Side-chain changes in a minibinder for a DUF4160 protein

The target is a DUF4160 domain-containing protein from Cytophagales.

Target sequence: MPTVALLDGIKIEIFFRDHVPPHIHATSAEHEVLIVIEDGSIYEGSLPRKQLRIAVEYVQNNRTKLLDIWEKYNQK

Starting binder sequence: GEEEEEELEKAFADFSYAVQRLIIVNDQTEETVDEAYRRLVSFKRRLEREAAKGEESKEVVARIMRRLYRIKNNVLMLLDDDEAKIFREKIANF

Backbone model:
């Protein structure tokens, strides 16, 4: 199941067999951003500023958990 | 070698989240923008010093430098409009 968190209208997902580097997908309404788990950088896409702040803070506060999930979903 | 690369990667990751957190958790003022800019410049200078150590270091530094430029853009996207305008002027020659 790709959804790992729901944050007041922001869906955080980690997909199976996705490309490196380890990242999450954050979706809010018609917007989607890919955030690199290791450093919080935006790999692709965008979110409105308020939602982006929430997503980045979530990733920072859950780095270890998200990396563990990434490894499970992208393990060979 | 690999240990030096891992240390630099970890230092960058820590720096990256620290500068973004500075923007996210504090009131946004000109002082906040100045601090974020100073941290970006400081890390860029660190990368330049690392690149001077040898040809092997140049490849690692180039990869991390591209990530630094992405974080520069993250900071711009995280700032309120007035502060983003100030920051944009500071990074014009980054």
């Amino acid at each position: 199941m790709p959804t790992v968190a729901l944050l007041d209208g922001i869906k955080i997902e980690i997909f199976f067999r996705d490309h490196v580097p380890p990242h999450i997908h954050a979706t809010s309404a018609e917007h989607e951003v890919l955030i690199v788990i290791e450093d919080g950088s935006i790999y692709e896409g965008s979110l409105p500023r308020k939602q982006l702040r929430i997503a980045v803070e979530y990733v920072q506060n859950n780095r270890t958990k998200l990396l563990d999930i990434w490894e499970k979903y992208n393990q060979k | 070698g690999e240990e030096e690369e891992e240390e630099l990667e970890k230092a960058f990751a820590d720096f990256s989240y620290a500068v973004q957190r500075l923007i996210i958790v504090n009131d946004q003022t000109e002082e906040t923008v100045d601090e974020a800019y100073r941290r970006l410049v400081s890390f860029k200078r660190r990368l330049e010093r690392e690149a001077a150590k040898g040809e092997e270091s140049k490849e690692v530094v180039a990869r991390i430098m591209r990530r630094l430029y992405r974080i520069k853009n993250n900071v711009l996207m995280l700032l309120d409009d007035d502060e983003a305008k100030i920051f944009r002027e500071k990074i014009a020659n980054f």

Every structure and outcome here comes from computation, not from measurement.

1. With R70L and M77T, is the binder predicted to hold onto the target as well as the starting design, our baseline? No, far less well. Binder M77 rests against target I42 and S46, while R70 grazes target S41 and I42; neither replacement keeps a steady contact. Threonine is probably too short to stand in for methionine, though either change could be responsible.

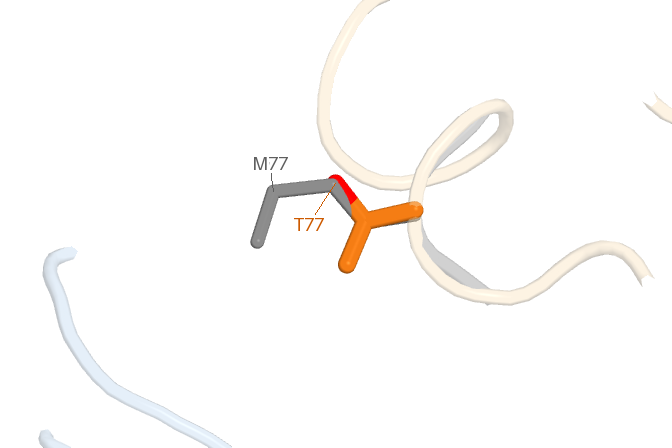
M77T with the old binder laid onto the new pose, old side chain gray and new orange; target residues, blue in close-ups, are too distant to draw. In every panel, a dashed line is a polar contact in that particular model; the text follows the consensus of the predictions, so the two can differ.

2. Does the A13R, Y17T, R70N variant gain or lose predicted affinity? It loses affinity. Binder R13 adds a salt bridge to target E38, and position 70 stays marginal. Binder Y17, however, hydrogen-bonds to the backbone of target I37 and G40 and lies against target E38, D39, G40, Q60 and R63, whereas threonine only brushes the last two. That loss plausibly outweighs the new bridge.

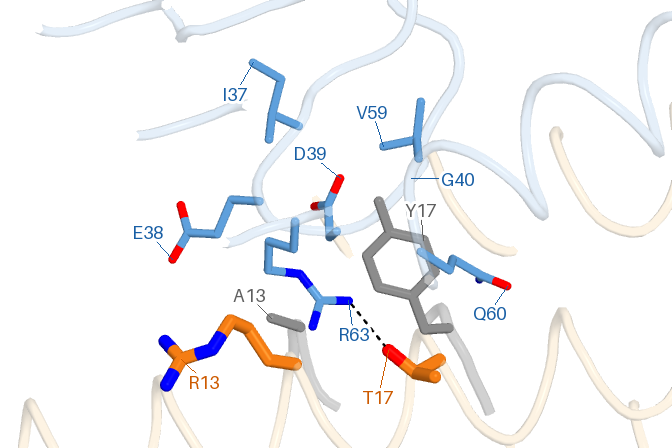
Y17T and A13R beside target I37, E38, G40, Q60 and R63.

3. Are I71S, D80K and D81N likely to reinforce the interaction? No, they are predicted to undermine it severely. In the baseline, binder I71 touches target S41, D80 pairs with target R49 and R53, and D81 with target R49. The variant cannot be placed reliably, but removing two acids and setting a lysine near those arginines may turn attraction into repulsion.

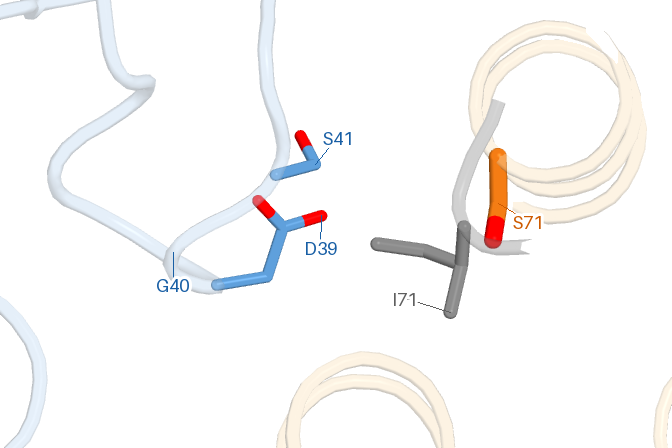
I71S beside target D39, G40 and S41.

4. Which is expected to bind more tightly, the A13L, R67N, M77Y variant or the baseline? The baseline, by a wide margin. Binder L13 meets target E38 and D39, and Y77 meets target I42 and L52. But neutral N67 gives up arginine's salt bridges to target E38 and D39, and binder Y17 loses its hold on target G40. The new packing apparently cannot compensate.

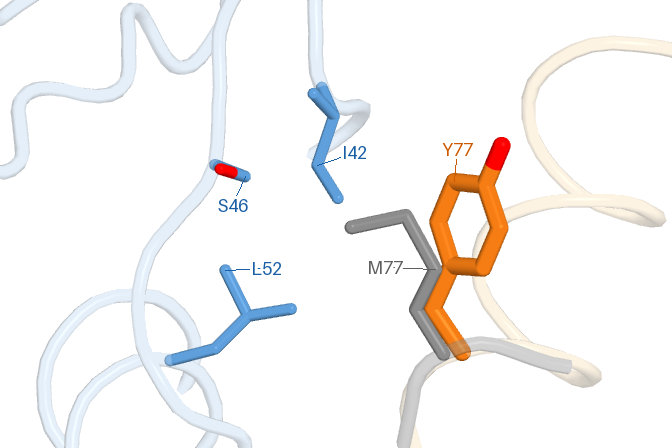
M77Y beside target I42, S46 and L52.

5. Does the modelled binder hold on as well after E6R, T29S and I71V? No, it holds on less well. Binder positions 6 and 29 have no lasting target contact before or after. Valine, one carbon smaller than isoleucine, only skims target S41, and binder Q20 parts from target V56. These small differences do not clearly explain the result.

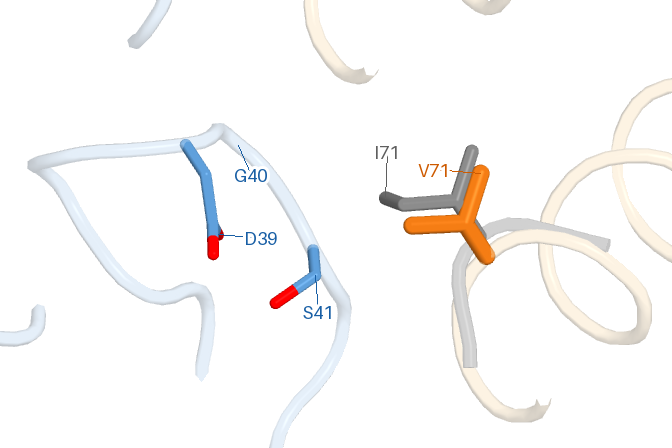
I71V near target D39, G40 and S41.

6. Do Y17R and L78P raise or lower predicted affinity? They lower it sharply, leaving no trustworthy bound structure. The changes remove the binder's well-connected tyrosine and a leucine that nestles against target L52 and R53. Arginine may be unwelcome beside target R63, and proline, which lacks a backbone NH, may distort the binder's third helix.

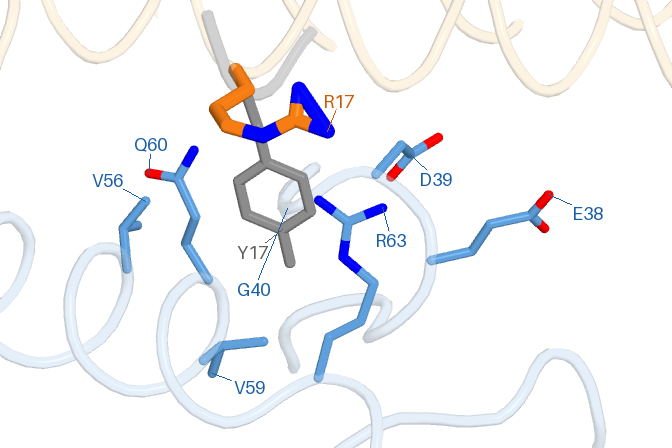
Y17R laid onto the baseline pose, near target E38, D39, G40, Q60 and R63.

7. Should we expect E9M and Y17G to strengthen the interaction? No, the prediction is a much weaker one. Binder M9 removes a negative charge near target E38, which in principle relieves repulsion. Yet G17 has no side chain and keeps only a faint touch on target Q60. Losing the ring and its hydrogen bonds is the likelier cause, and glycine also tends to loosen helices.

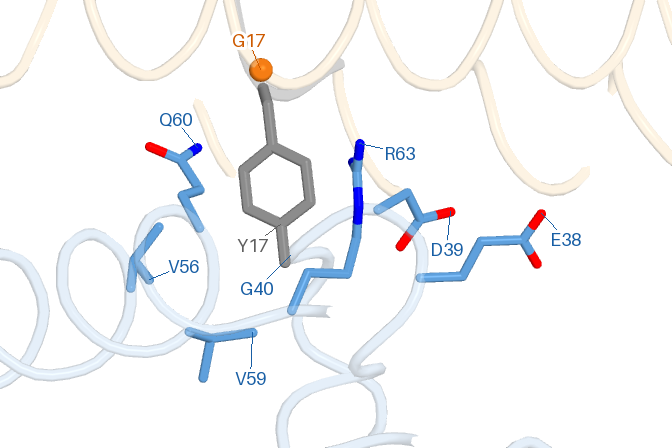
Y17G facing target E38, D39, G40, Q60 and R63.

8. Between the E9I, L79I, D80A variant and the baseline, which binds more tightly in the model? The baseline, by far. Binder I9 hardly reaches target E38. Alanine drops D80's salt bridges to target R49 and R53, binder position 79 loses its backbone hydrogen bond to target R49, and binder N74 releases the backbone of target G40 and I42. The third helix seems to lose much of its polar anchoring.

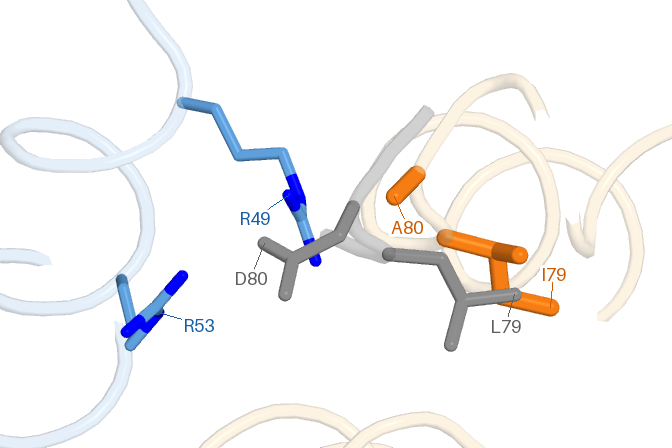
D80A and L79I beside target R49 and R53.

9. Is the E9D, F12R, D81S variant predicted to keep its grip? No, it holds far less well. Binder R12 bridges to target E38 and D39, and binder R70 gains a bridge to that same D39, but binder R67 loses its own. Meanwhile D9 leaves a like charge near target E38, and S81 lets go of target R49. New salt bridges may simply displace existing ones.

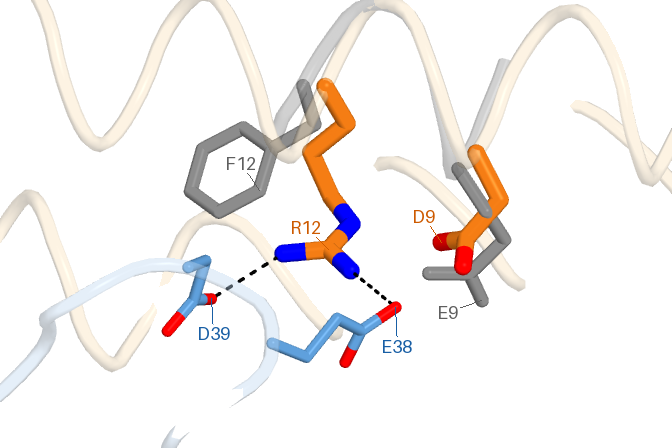
F12R and E9D beside target E38 and D39.

10. Is computed affinity gained or lost with Y17K, I71L and L78Q? Much is lost, and no dependable arrangement emerges. Flexible lysine cannot reproduce the binder's flat tyrosine ring, leucine reshapes the side chain facing target S41, and glutamine offers a polar amide where L78 meets target L52. Any of these could contribute.

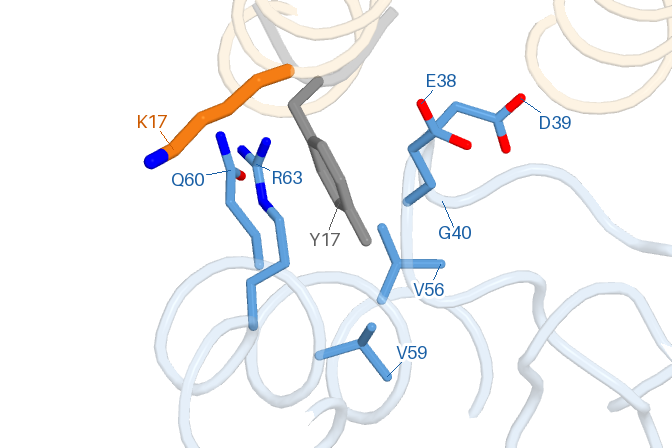
Y17K overlaid on the baseline pose, with target D39, G40, V56, Q60 and R63.

11. Is the interaction likely to be reinforced by R67E, N74H and D80Q? No, it is predicted to be badly undermined. The variant's placement is uncertain, so we reason from the baseline. Binder E67 would face the acidic target E38 and D39, and Q80 offers target R49 and R53 no charge. Histidine may also fit poorly where N74 hydrogen-bonds to the backbone of target G40 and I42.

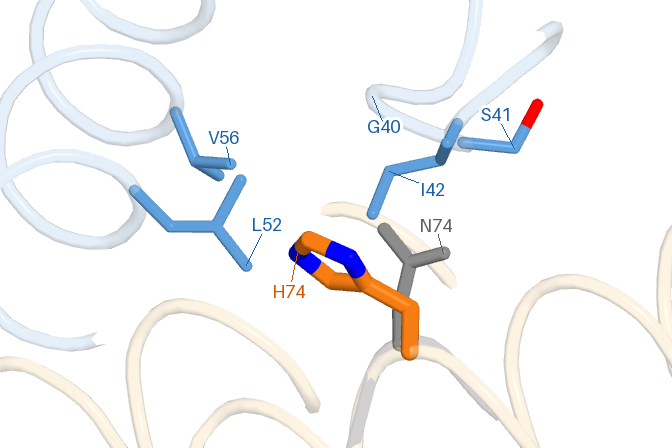
N74H laid onto the baseline pose, near target G40, S41, I42, L52 and V56.

12. Which should bind more tightly, the baseline or a variant with Q28E, R67I and L79I? The prediction strongly favors the baseline and finds no convincing fit for the variant. Binder Q28 only grazes target R53, and L79 bonds to target R49 through its backbone. Isoleucine cannot replace R67's salt bridges to target E38 and D39, which suggests one cause without isolating it.

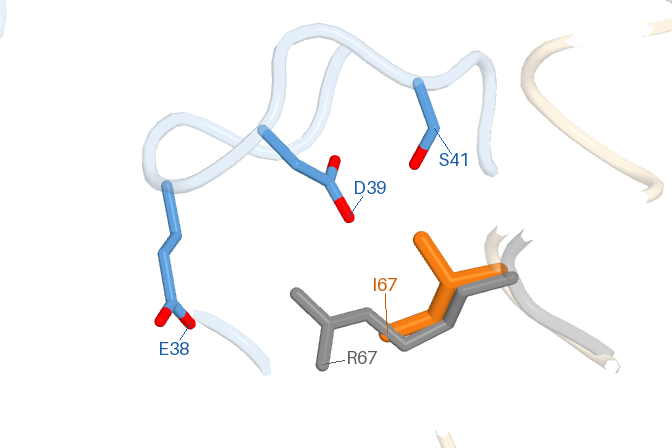
R67I overlaid on the baseline pose, beside target E38, D39 and S41.

13. With Y17T, A18Q and R67S, does the modelled binder hold on as before? No, its hold is much weaker. Binder T17 touches target Q60 and hydrogen-bonds to target R63, but misses the backbone that tyrosine reaches. Binder Q18 finds no stable partner, and S67 scarcely meets target D39. Both contacting helices thus lose ties to the same target loop, probably compounding the damage.

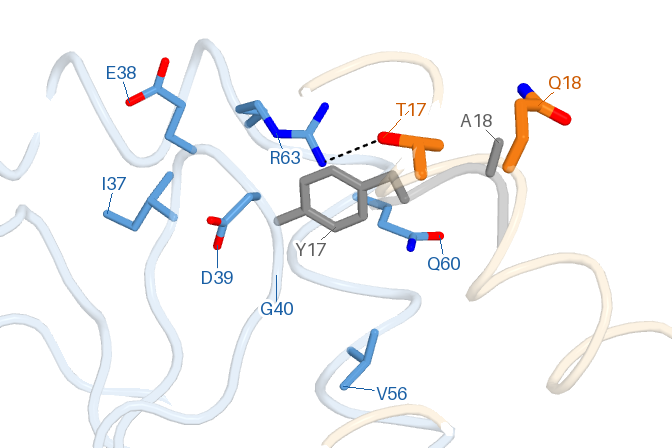
Y17T and A18Q near target I37, G40, V56, Q60 and R63.

14. Does the Q20Y, N74Y, L78W variant gain or lose predicted affinity? It loses a great deal, and its position on the target is unresolved. Binder Q20 and N74 use their amides to bond to the target loop's backbone, while L78 fits against target L52 and R53. Three bulky rings may crowd the interface and break those bonds.

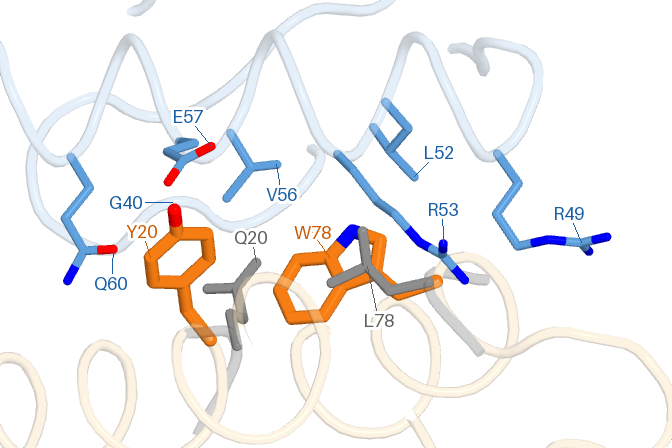
L78W and Q20Y laid onto the baseline pose, near target G40, R49, L52, R53 and V56.

15. Are A13S, V25T and Q28P likely to strengthen the interaction? Yes, it is predicted to be stronger, and this variant becomes the baseline. Where alanine merely touches target E38, binder S13 hydrogen-bonds to that residue's backbone and to target R63. Binder position 25 trades a glancing contact with target E57 for a backbone hydrogen bond to target R49, which P28, in a binder loop, just brushes. Binder Y17 also reaches target V56, although binder Q20 and N74 each lose a hydrogen bond. Serine's small hydroxyl looks well suited here, but the credit belongs to the set.

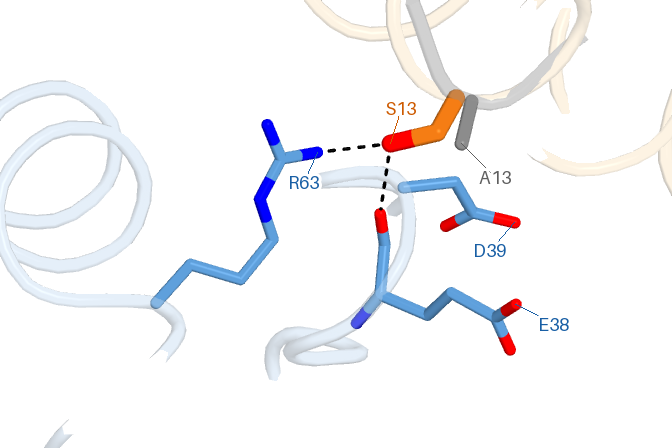
A13S beside target E38, D39 and R63.

16. Compare the R21E, I23P variant with this baseline: which is expected to bind more tightly? The baseline, by a long way; the variant has no reliable bound position. Binder R21 forms a salt bridge with target E57 and a hydrogen bond with target Q60, so glutamate would set acid against acid. Proline may kink the first helix where I23's backbone bonds to target R49.

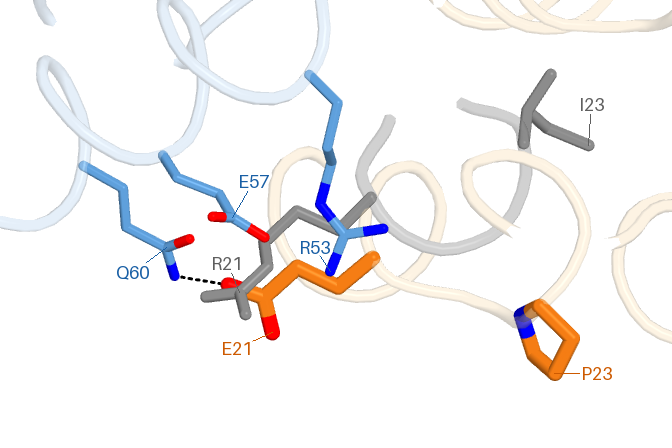
R21E and I23P near target R53, E57 and Q60.

17. Is the binder predicted to hold on as well with D14N, I23V and I71V? Yes, about as well, and the baseline stays. Binder position 14 still grazes target R63, and V23 keeps the backbone bond to target R49, which needs no particular side chain. V71 again loosens contact with target S41, suggesting that this alone need not explain the fifth variant's decline.

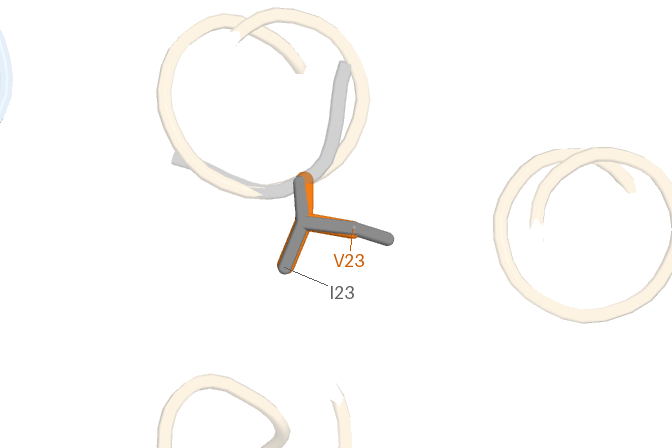
I23V, with no target residue near enough to draw.

18. Do Q20L and R21L raise or lower computed affinity? They raise it, and both are kept. Binder position 20 shifts from target G40 to S41. L21 gives up arginine's salt bridge and hydrogen bond but lies against target V56 and E57. Binder I24 leaves target V56 and gains a backbone bond to target R49, while binder T25 settles against target R53. Leucine suits a helix and may cover this partly nonpolar surface better, though neither change is tested alone.

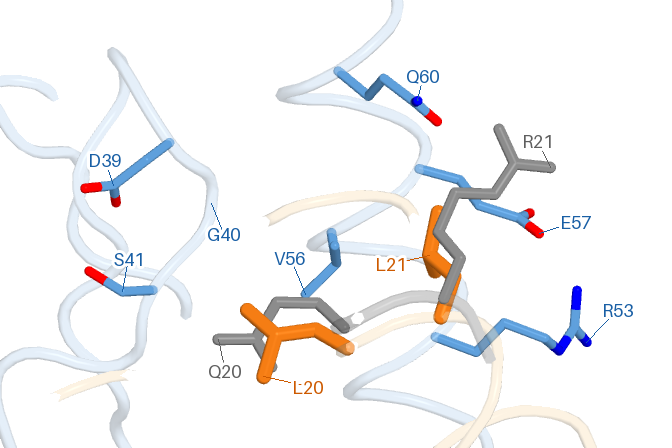
R21L and Q20L beside target G40, S41, R53, V56, E57 and Q60.

The best design carries A13S, Q20L, R21L, V25T and Q28P. Its interface is modelled with confidence, and it is predicted to bind far better than the start.

Final binder sequence: GEEEEEELEKAFSDFSYAVLLLIITNDPTEETVDEAYRRLVSFKRRLEREAAKGEESKEVVARIMRRLYRIKNNVLMLLDDDEAKIFREKIANF

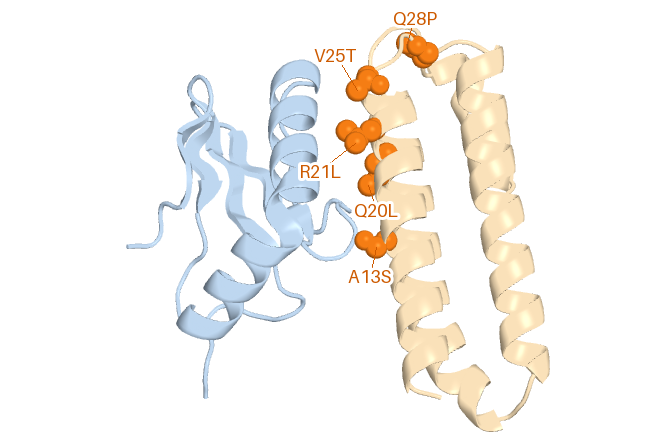
The whole final complex, target pale blue and binder pale orange, with side chains that differ from the start as orange spheres.

What, then, does this target want? The predictions favor two binder helices that engage the target's loop from I37 to I42 and its helical face from R49 to R63. A tyrosine at binder position 17 spans both, bonding to the loop's backbone and lying against target V56, V59, Q60 and R63; every variant that replaces it fares worse, though always alongside other changes. Along the loop, the predictions favor compact hydrogen-bonding side chains, binder S13, S16 and N74, with binder R67 supplying a positive charge opposite target D39.

Beside these, they favor medium-sized nonpolar side chains: binder L20 on target S41, L21 on target V56, and I24 on target L52 and R53. The backbones of binder I23, I24 and L78 hold target R49. Binder M77, D80 and D81 seem worth keeping, since variants that alter them do poorly, although their starting contacts are not among those of the final interface.

The predictions disfavor combinations that replace binder R67 or L78, put like charges face to face, crowd the interface with large rings, or introduce proline into a contacting helix. Extra salt bridges do not rescue the variants that gain them, and one is given up in a variant that improves, so fit and backbone hydrogen bonds appear the better guide.